Interviewer: Which surface of the target does the binder cover?

Designer: The edge of a β-sheet and the hydrophobic patch between that sheet and a helix, on an iron-sulfur cluster assembly accessory protein from the Bacteroidota/Chlorobiota group. Every structure and binding effect here is computed, and none is measured.

Interviewer: The target sequence is: MENTNQEIEITVERIPTGIEGATEADDIFISTRALEMISEIRRQNSVPEEYFLRMGVQGGGCSGFNYALGFDNEYDALNDREFFVGDLRLVIDRTSLFYLMGVTLDFVDGPQGRGFVFSNPHNLPTCGCQG

The starting design, a 94-residue minibinder, is: EEEEEEEERLRRRLRFFFDFDNGRPGKFSVKVTSSYLKSLGLSEKELEEIIKMALNMAYFFAYGTSPSPEILEDLKRRSVTVRIEDNVIRIRIQ

Structure prediction before any mutation:
């Protein structure tokens, strides 16, 4: 009898940031499950085709920042970067791009809960906590 | 009639952002912005449609499915805080 190891792998799309000096570990990752759920949200909410997905960070300071997803159609050529992930148009502003290096967007559905999850293996704080 | 076309035009002007409190399942908030909000002067009906759209999307982001009409009404009745500042509508569900 042969012992077969089955591994469940999360399939991701890799998004090189284009930041000078960045390595593959600094890519942004989006799981195929997350892409499928984003596509579903677009369809169920009749999001117009010209809208892109905006990924970024909001807040800051001593309490930290939150990751954010949105549907947007206002592209700022000076401050935004555009990426194509399959059929998805993804837009990230320059500041957010820095904070998103190495971050994975996944969709989970298990005993811990159901929903989108951002994970950042570098765990880089943004707050200086100076006052 | 023209009401349907008007709602689509409103939809095309809105930007929806969903904040994620990592590690807190079941909580979500929505920020809705538009360059038009200050100059548009929202009617009560338009505000209701914006809130409905935001709740549907926020629920989908949180739970991976659209809310039933009964769930949507319960969310509106119990847990929605709406603040409108300049061109931003902030909707928070606890």
């Amino acid at each position: 009898m042969e012992n077969t190891n089955q591994e469940i792998e999360i399939t991701v799309e890799r998004i090189p940031t284009g930041i000078e000096g960045a390595t593959e570990a600094d890519d942004i990752f989006i799981s195929t499950r997350a892409l499928e759920m984003i596509s579903e949200i677009r369809r169920q909410n009749s999001v117009p085709e010209e809208y892109f997905l905006r990924m970024g960070v909001q807040g800051g300071g001593c309490s930290g920042f939150n990751y954010a997803l949105g549907f947007d159609n206002e592209y700022d050529a000076l401050n935004d970067r555009e990426f194509f992930v399959g059929d998805l148009r993804l837009v990230i502003d320059r500041t957010s791009l820095f904070y998103l290096m190495g971050v994975t967007l996944d969709f989970v559905d298990g005993p811990q809960g159901r929903g989108f999850v951002f994970s950042n293996p570098h765990n880089l704080p943004t707050c200086g906590c100076q006052g | 009639e023209e009401e349907e076309e008007e709602e689509e035009r409103l939809r095309r002007r809105l930007r929806f952002f969903f904040d994620f409190d990592n590690g807190r399942p079941g909580k979500f908030s929505v920020k809705v912005t538009s360059s038009y909000l200050k100059s548009l002067g929202l009617s009560e009906k338009e505000l209701e449609e914006i809130i409905k759209m935001a709740l549907n999307m926020a629920y989908f982001f949180a739970y991976g499915t659209s809310p039933s009409p009964e769930i949507l009404e319960d969310l509106k009745r119990r847990s929605v805080t709406v603040r409108i500042e300049d061109n931003v509508i902030r909707i928070r569900i606890q």

How do they fit together?

Designer: The binder's first strand pairs with target Tyr67, Leu69 and Phe71. Its second helix sets Met57, Phe60 and Phe61 on the patch, while its first helix meets the target loop around Pro48.

Interviewer: What does the binder's Phe16→Asn/Asp19→Asn do?

Designer: Computed binding goes down, and no reliable complex emerges. Phe16 pairs its backbone with target Phe71, while Asp19 only grazes the sheet. Asparagine is a poor strand former, so the pairing may suffer, but either substitution could be responsible.

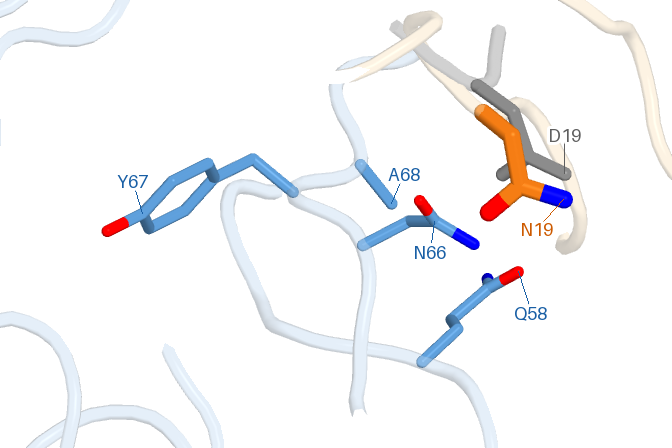
Asp19→Asn near target Gln58, Asn66, Tyr67 and Ala68, with the old side chain gray, the new orange and target residues blue. Each close-up shows one of several predicted models, with close polar atoms joined by dashes; the discussion ignores those that don't recur across predictions.

Interviewer: And Arg15→Pro/Tyr63→Phe?

Designer: The calculation disfavors it and cannot place the binder confidently. Arg15 forms salt bridges with target Asp72 and Glu74; proline lacks the charge and tends to disrupt strands. Tyr63 bonds to target Arg114 through its backbone, which phenylalanine could also do, so I suspect the proline.

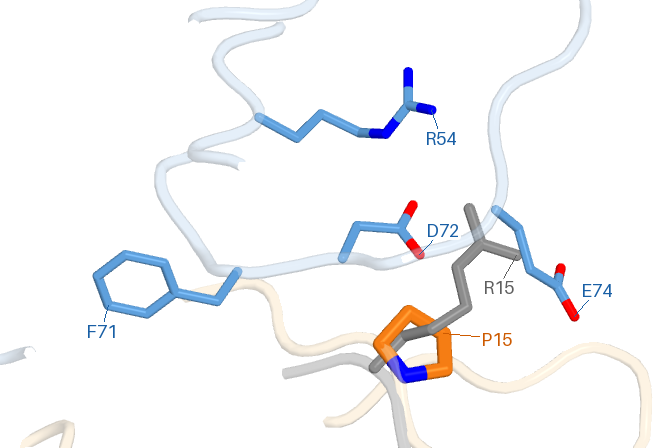
Arg15→Pro beside target Arg54, Phe71, Asp72 and Glu74.

Interviewer: What about Arg12→Gly/Gly64→Trp?

Designer: Computed binding drops, with the docking uncertain. Glycine cannot reproduce Arg12's packing on target Pro48 or its salt bridge with Glu50. Gly64, in the loop after the second helix, makes a backbone hydrogen bond to target Arg114, and tryptophan may crowd it.

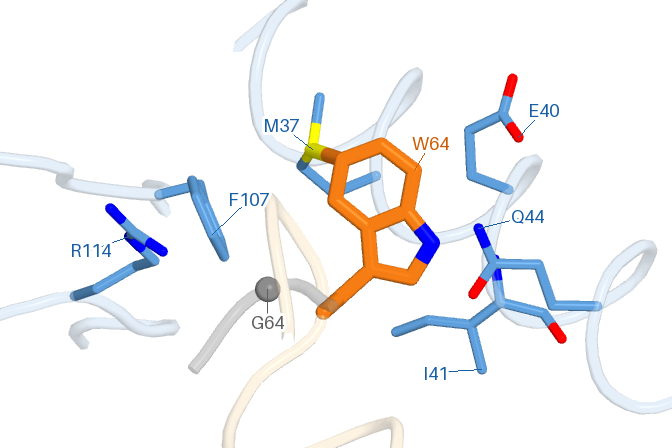
Gly64→Trp with target Met37, Glu40, Ile41, Gln44, Phe107 and Arg114.

Interviewer: How does Phe17→Tyr/Gly64→Ser fare?

Designer: It is disfavored by the calculation, with no dependable pose. Phe17, on the first strand, rests against target Arg54, and tyrosine adds only a hydroxyl. Serine is small, so position 64 may need glycine's backbone freedom, though the two effects cannot be separated.

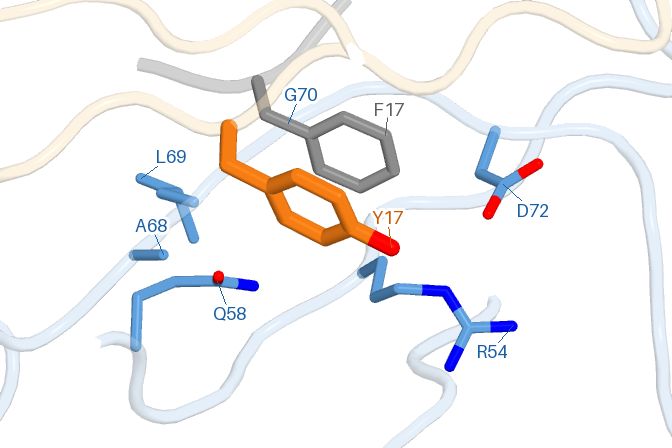
Phe17→Tyr among target Arg54, Gln58, Ala68, Leu69, Gly70 and Asp72.

Interviewer: Take Asn22→Leu/Gly64→Pro.

Designer: Down goes computed binding, and the placement is unresolved. Asn22, in the loop after the first strand, has no stable target contact. Proline at 64 restricts the backbone near target Arg114, which fits a need for glycine, but Gly64 never changes alone.

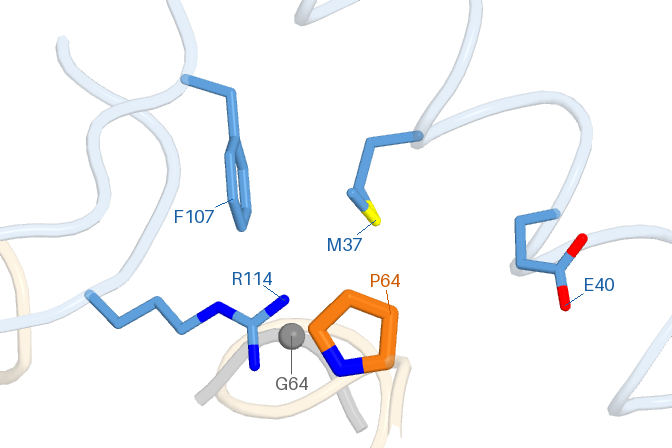
Gly64→Pro near target Met37, Glu40, Phe107 and Arg114.

Interviewer: What happens with Phe18→Met/Phe61→Leu?

Designer: Computed binding stays about level. Met18 keeps the backbone pairing with target Leu69. Leu61 only brushes target Ile41, Leu69, Phe71 and Phe116, where the larger ring packs. Binder Phe60 also loses target Met37, and Ser66 its bond to target Gln44. The contacts don't explain why this costs so little, and the parent sequence stays.

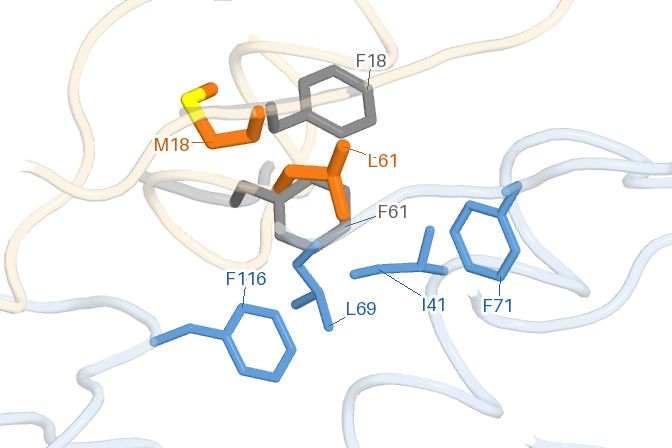
Phe61→Leu and Phe18→Met with target Ile41, Leu69, Phe71 and Phe116.

Interviewer: And Asn22→Ile/Asn56→Gln?

Designer: The calculation disfavors this candidate and finds no convincing complex. Asn56, on the second helix, lies only lightly against target Asn45, and Asn22 holds nothing steadily, so lost contacts offer little explanation.

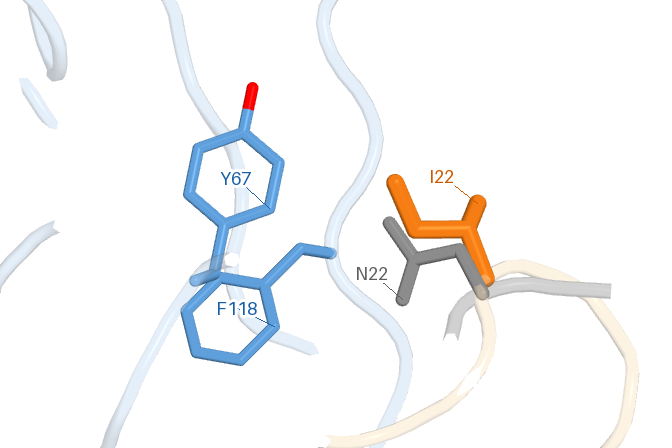
Asn22→Ile near target Tyr67 and Phe118.

Interviewer: What of Asn22→Leu/Ser66→Asn?

Designer: Computed binding falls, again without a trustworthy pose. The binder's loop residue Ser66 hydrogen-bonds to target Gln44, and asparagine could disturb that. However, a hydrophobic residue at 22 is a recurring suspect.

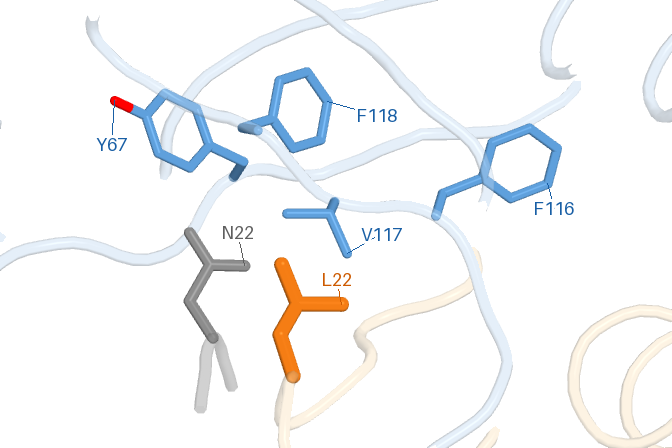
Asn22→Leu near target Tyr67, Phe116, Val117 and Phe118.

Interviewer: Where does Arg11→Met/Ser35→Arg lead?

Designer: Computed binding goes up, and this becomes the parent sequence. On the first helix, Met11 trades arginine's hydrogen bond to the backbone of target Asn45 for packing on Val47 and Pro48, keeping its backbone bond to Tyr51. A nonpolar chain plausibly suits those nonpolar neighbors. Loop residue Ser35 skims target Glu74, and Arg35 makes no persistent contact here. Neither substitution can take sole credit.

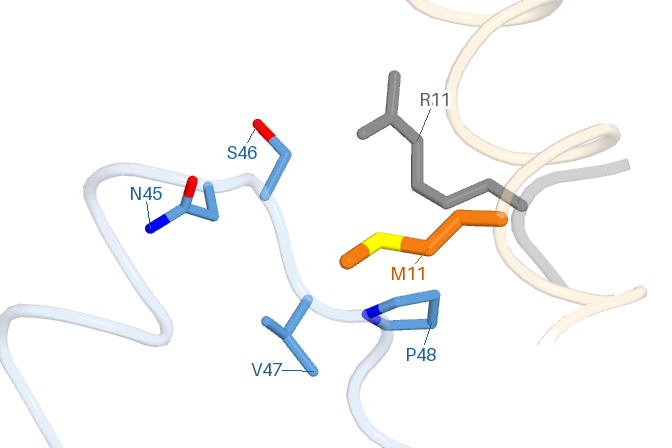
Arg11→Met beside target Asn45, Ser46, Val47 and Pro48.

Interviewer: And Ser66→Asn alone, on that parent?

Designer: It is favored by the calculation and carried forward. The hydrogen bond moves from target Gln44 to Asn45, perhaps because the longer amide reaches a better partner. That points to Asn22→Leu as the trouble in the earlier pair, although the parent differs.

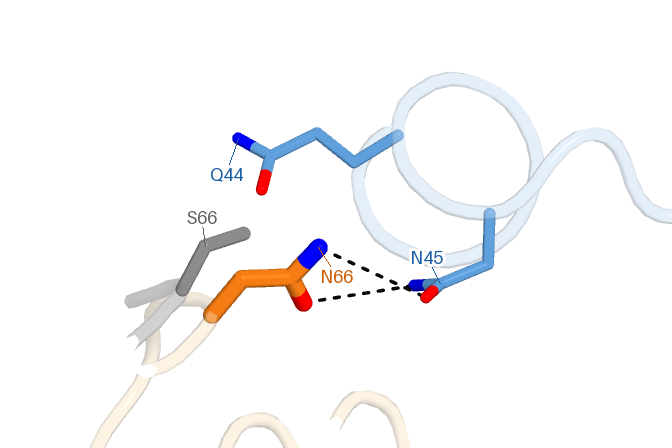
Ser66→Asn with target Gln44 and Asn45.

Interviewer: What does Asn22→Met do by itself?

Designer: Computed binding goes down sharply, leaving no credible pose. Asn22 merely grazes target Asn66, so its contacts don't account for that. Asparagine adopts turn conformations less accessible to leucine, isoleucine or methionine, so it may shape the loop.

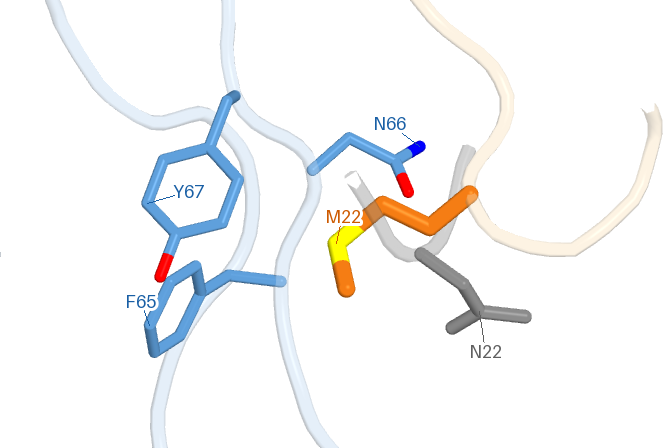
Asn22→Met near target Phe65, Asn66 and Tyr67.

Interviewer: How about Glu4→Ser/Glu8→Arg?

Designer: The calculation favors it, making it the new parent sequence. Both first-helix glutamates sit loosely by target Ser46, Glu8 also by Pro48, and neither replacement makes a lasting contact. Elsewhere, binder Phe20 gains packing on target Tyr67, while binder Tyr63 and Asn66 gain backbone hydrogen bonds to target Arg114 and Gln44, respectively. Less negative charge facing an acidic target may help.

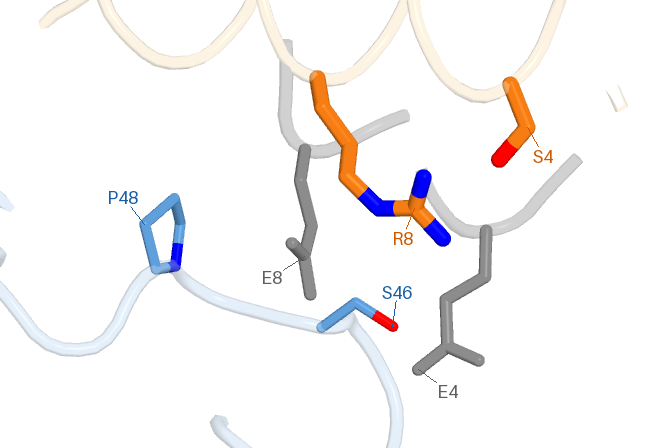
Glu8→Arg and Glu4→Ser near target Ser46 and Pro48.

Interviewer: Consider Phe20→Leu/Ala62→Ser.

Designer: Computed binding declines. Leu20 keeps the strand pairing and packs on target Leu69 and Phe118, but no longer on Tyr67 and Phe116. Ser62, on the second helix, skirts target Arg114 and Gly115 as alanine does. Binder Phe17 gains packing on target Asp72, but Gly23 loses its backbone bond to target Phe118. Probably leucine underfills this aromatic site, though it is not tested alone.

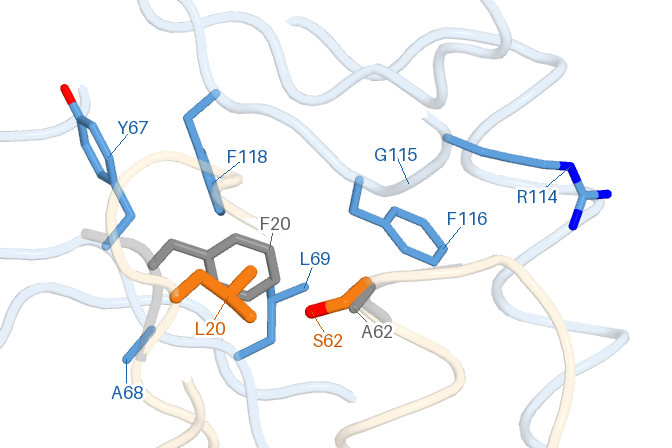
Phe20→Leu and Ala62→Ser with target Tyr67, Ala68, Leu69, Arg114, Gly115, Phe116 and Phe118.

Interviewer: What comes of Phe16→Leu/Glu49→Leu?

Designer: It is strongly disfavored by the calculation. The strand appears to slip: Leu16 makes a backbone bond to target Tyr51, and Phe18 takes over the pairing with target Phe71. Binder Met11 gains packing on Tyr51, but Arg12 loses its backbone bonds to target Tyr51 and Asn73. Position 49, on the second helix, has no steady contact either way, so Phe16 may be what holds the register.

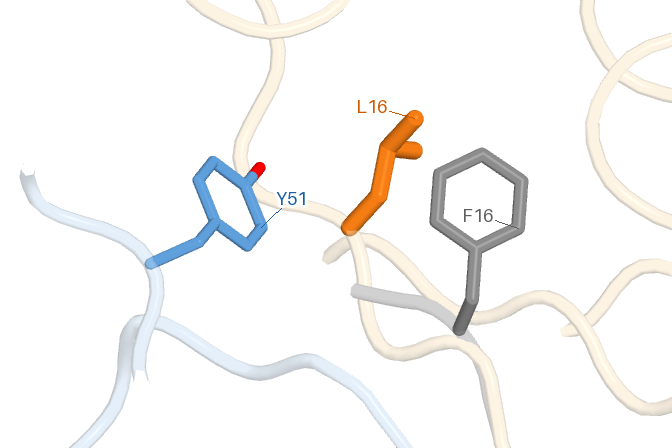
Phe16→Leu near target Tyr51, with the old binder laid onto the new pose.

Interviewer: And Asn22→Met/Phe61→Leu?

Designer: Computed binding plunges, and no pose is reliable. In this parent, Phe61 packs into the hydrophobic patch and pairs its backbone with target Phe116. But Asn22→Met causes a large drop alone, and Phe61→Leu appears in a neutral pair, so position 22 is the likelier cause.

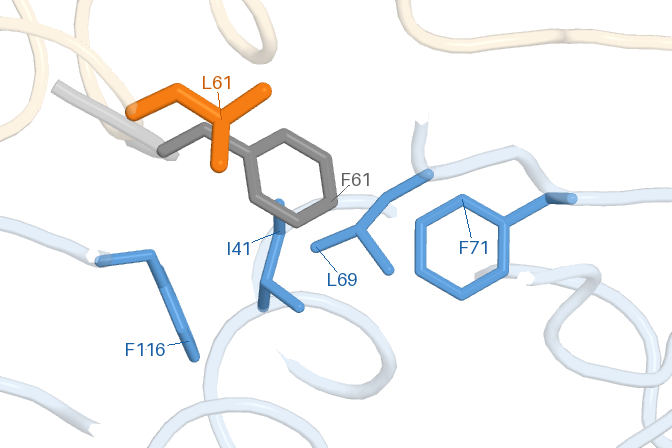
Phe61→Leu with target Ile41, Leu69, Phe71 and Phe116, the variant laid onto the earlier design's pose.

Interviewer: What about Phe17→Lys?

Designer: The calculation disfavors it heavily. Phe17 lightly touches target Arg54, Gln58, Leu69, Gly70 and Asp72; lysine retains only Leu69 and Gly70. Binder Arg15 leaves target Arg54, and Pro25 gains packing on target Gly115 and Val117, suggesting a shifted pose. Positive charge near Arg54, or loss of a strand-favoring ring, could be responsible.

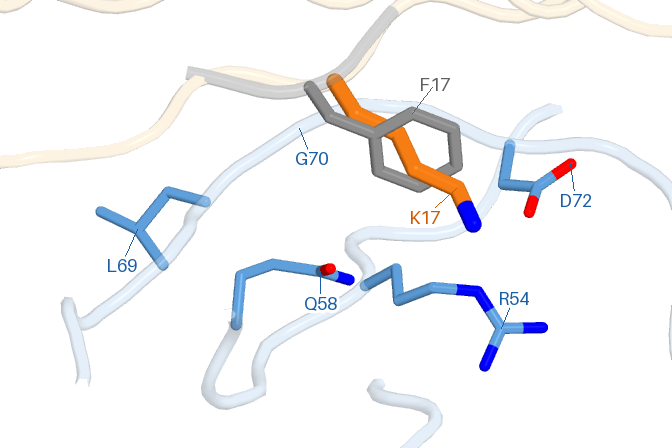
Phe17→Lys among target Arg54, Gln58, Leu69, Gly70 and Asp72.

Interviewer: Which design comes out best overall?

Designer: The one carrying Glu4→Ser/Glu8→Arg/Arg11→Met/Ser35→Arg/Ser66→Asn. Its computed binding is far above the start's, with a confidently predicted interface in which Arg35 now forms a salt bridge with target Glu74.

Its sequence is: EEESEEERRLMRRLRFFFDFDNGRPGKFSVKVTSRYLKSLGLSEKELEEIIKMALNMAYFFAYGTNPSPEILEDLKRRSVTVRIEDNVIRIRIQ

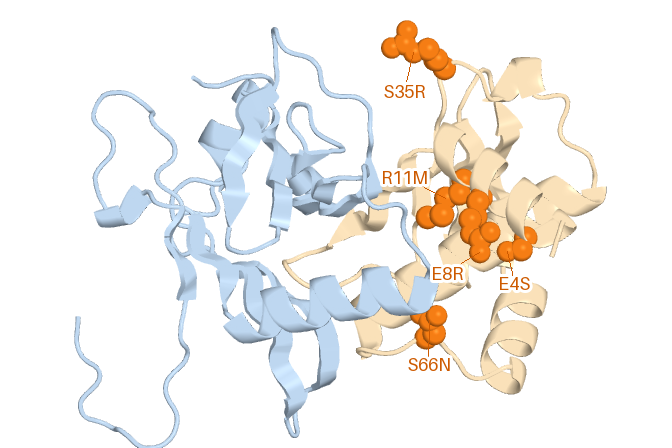
The final complex, target pale blue and binder pale orange, with side chains that differ from the start as orange spheres.

Interviewer: So what does this target want from a binder?

Designer: The predictions favor a strand paired to the sheet edge through binder positions 16, 18 and 20, with phenylalanine at 16, 17 and 20. Hydrophobic Met57, Phe60 and Phe61 cover the patch, although leucine at 61 is tolerated alongside Met18. Arginines at 12 and 15 meet target Glu50, Asp72 and Glu74. Asparagine at 66 bonds to the target helix, while nonpolar Met11 and a less acidic first helix are favored on the evidence of paired substitutions.

The calculation argues against hydrophobic residues at 22 and lysine at 17, and, less certainly, against proline in the strand or replacing Gly64. Positions 17 and 22 show that a residue can matter greatly to predicted binding while hardly touching the target.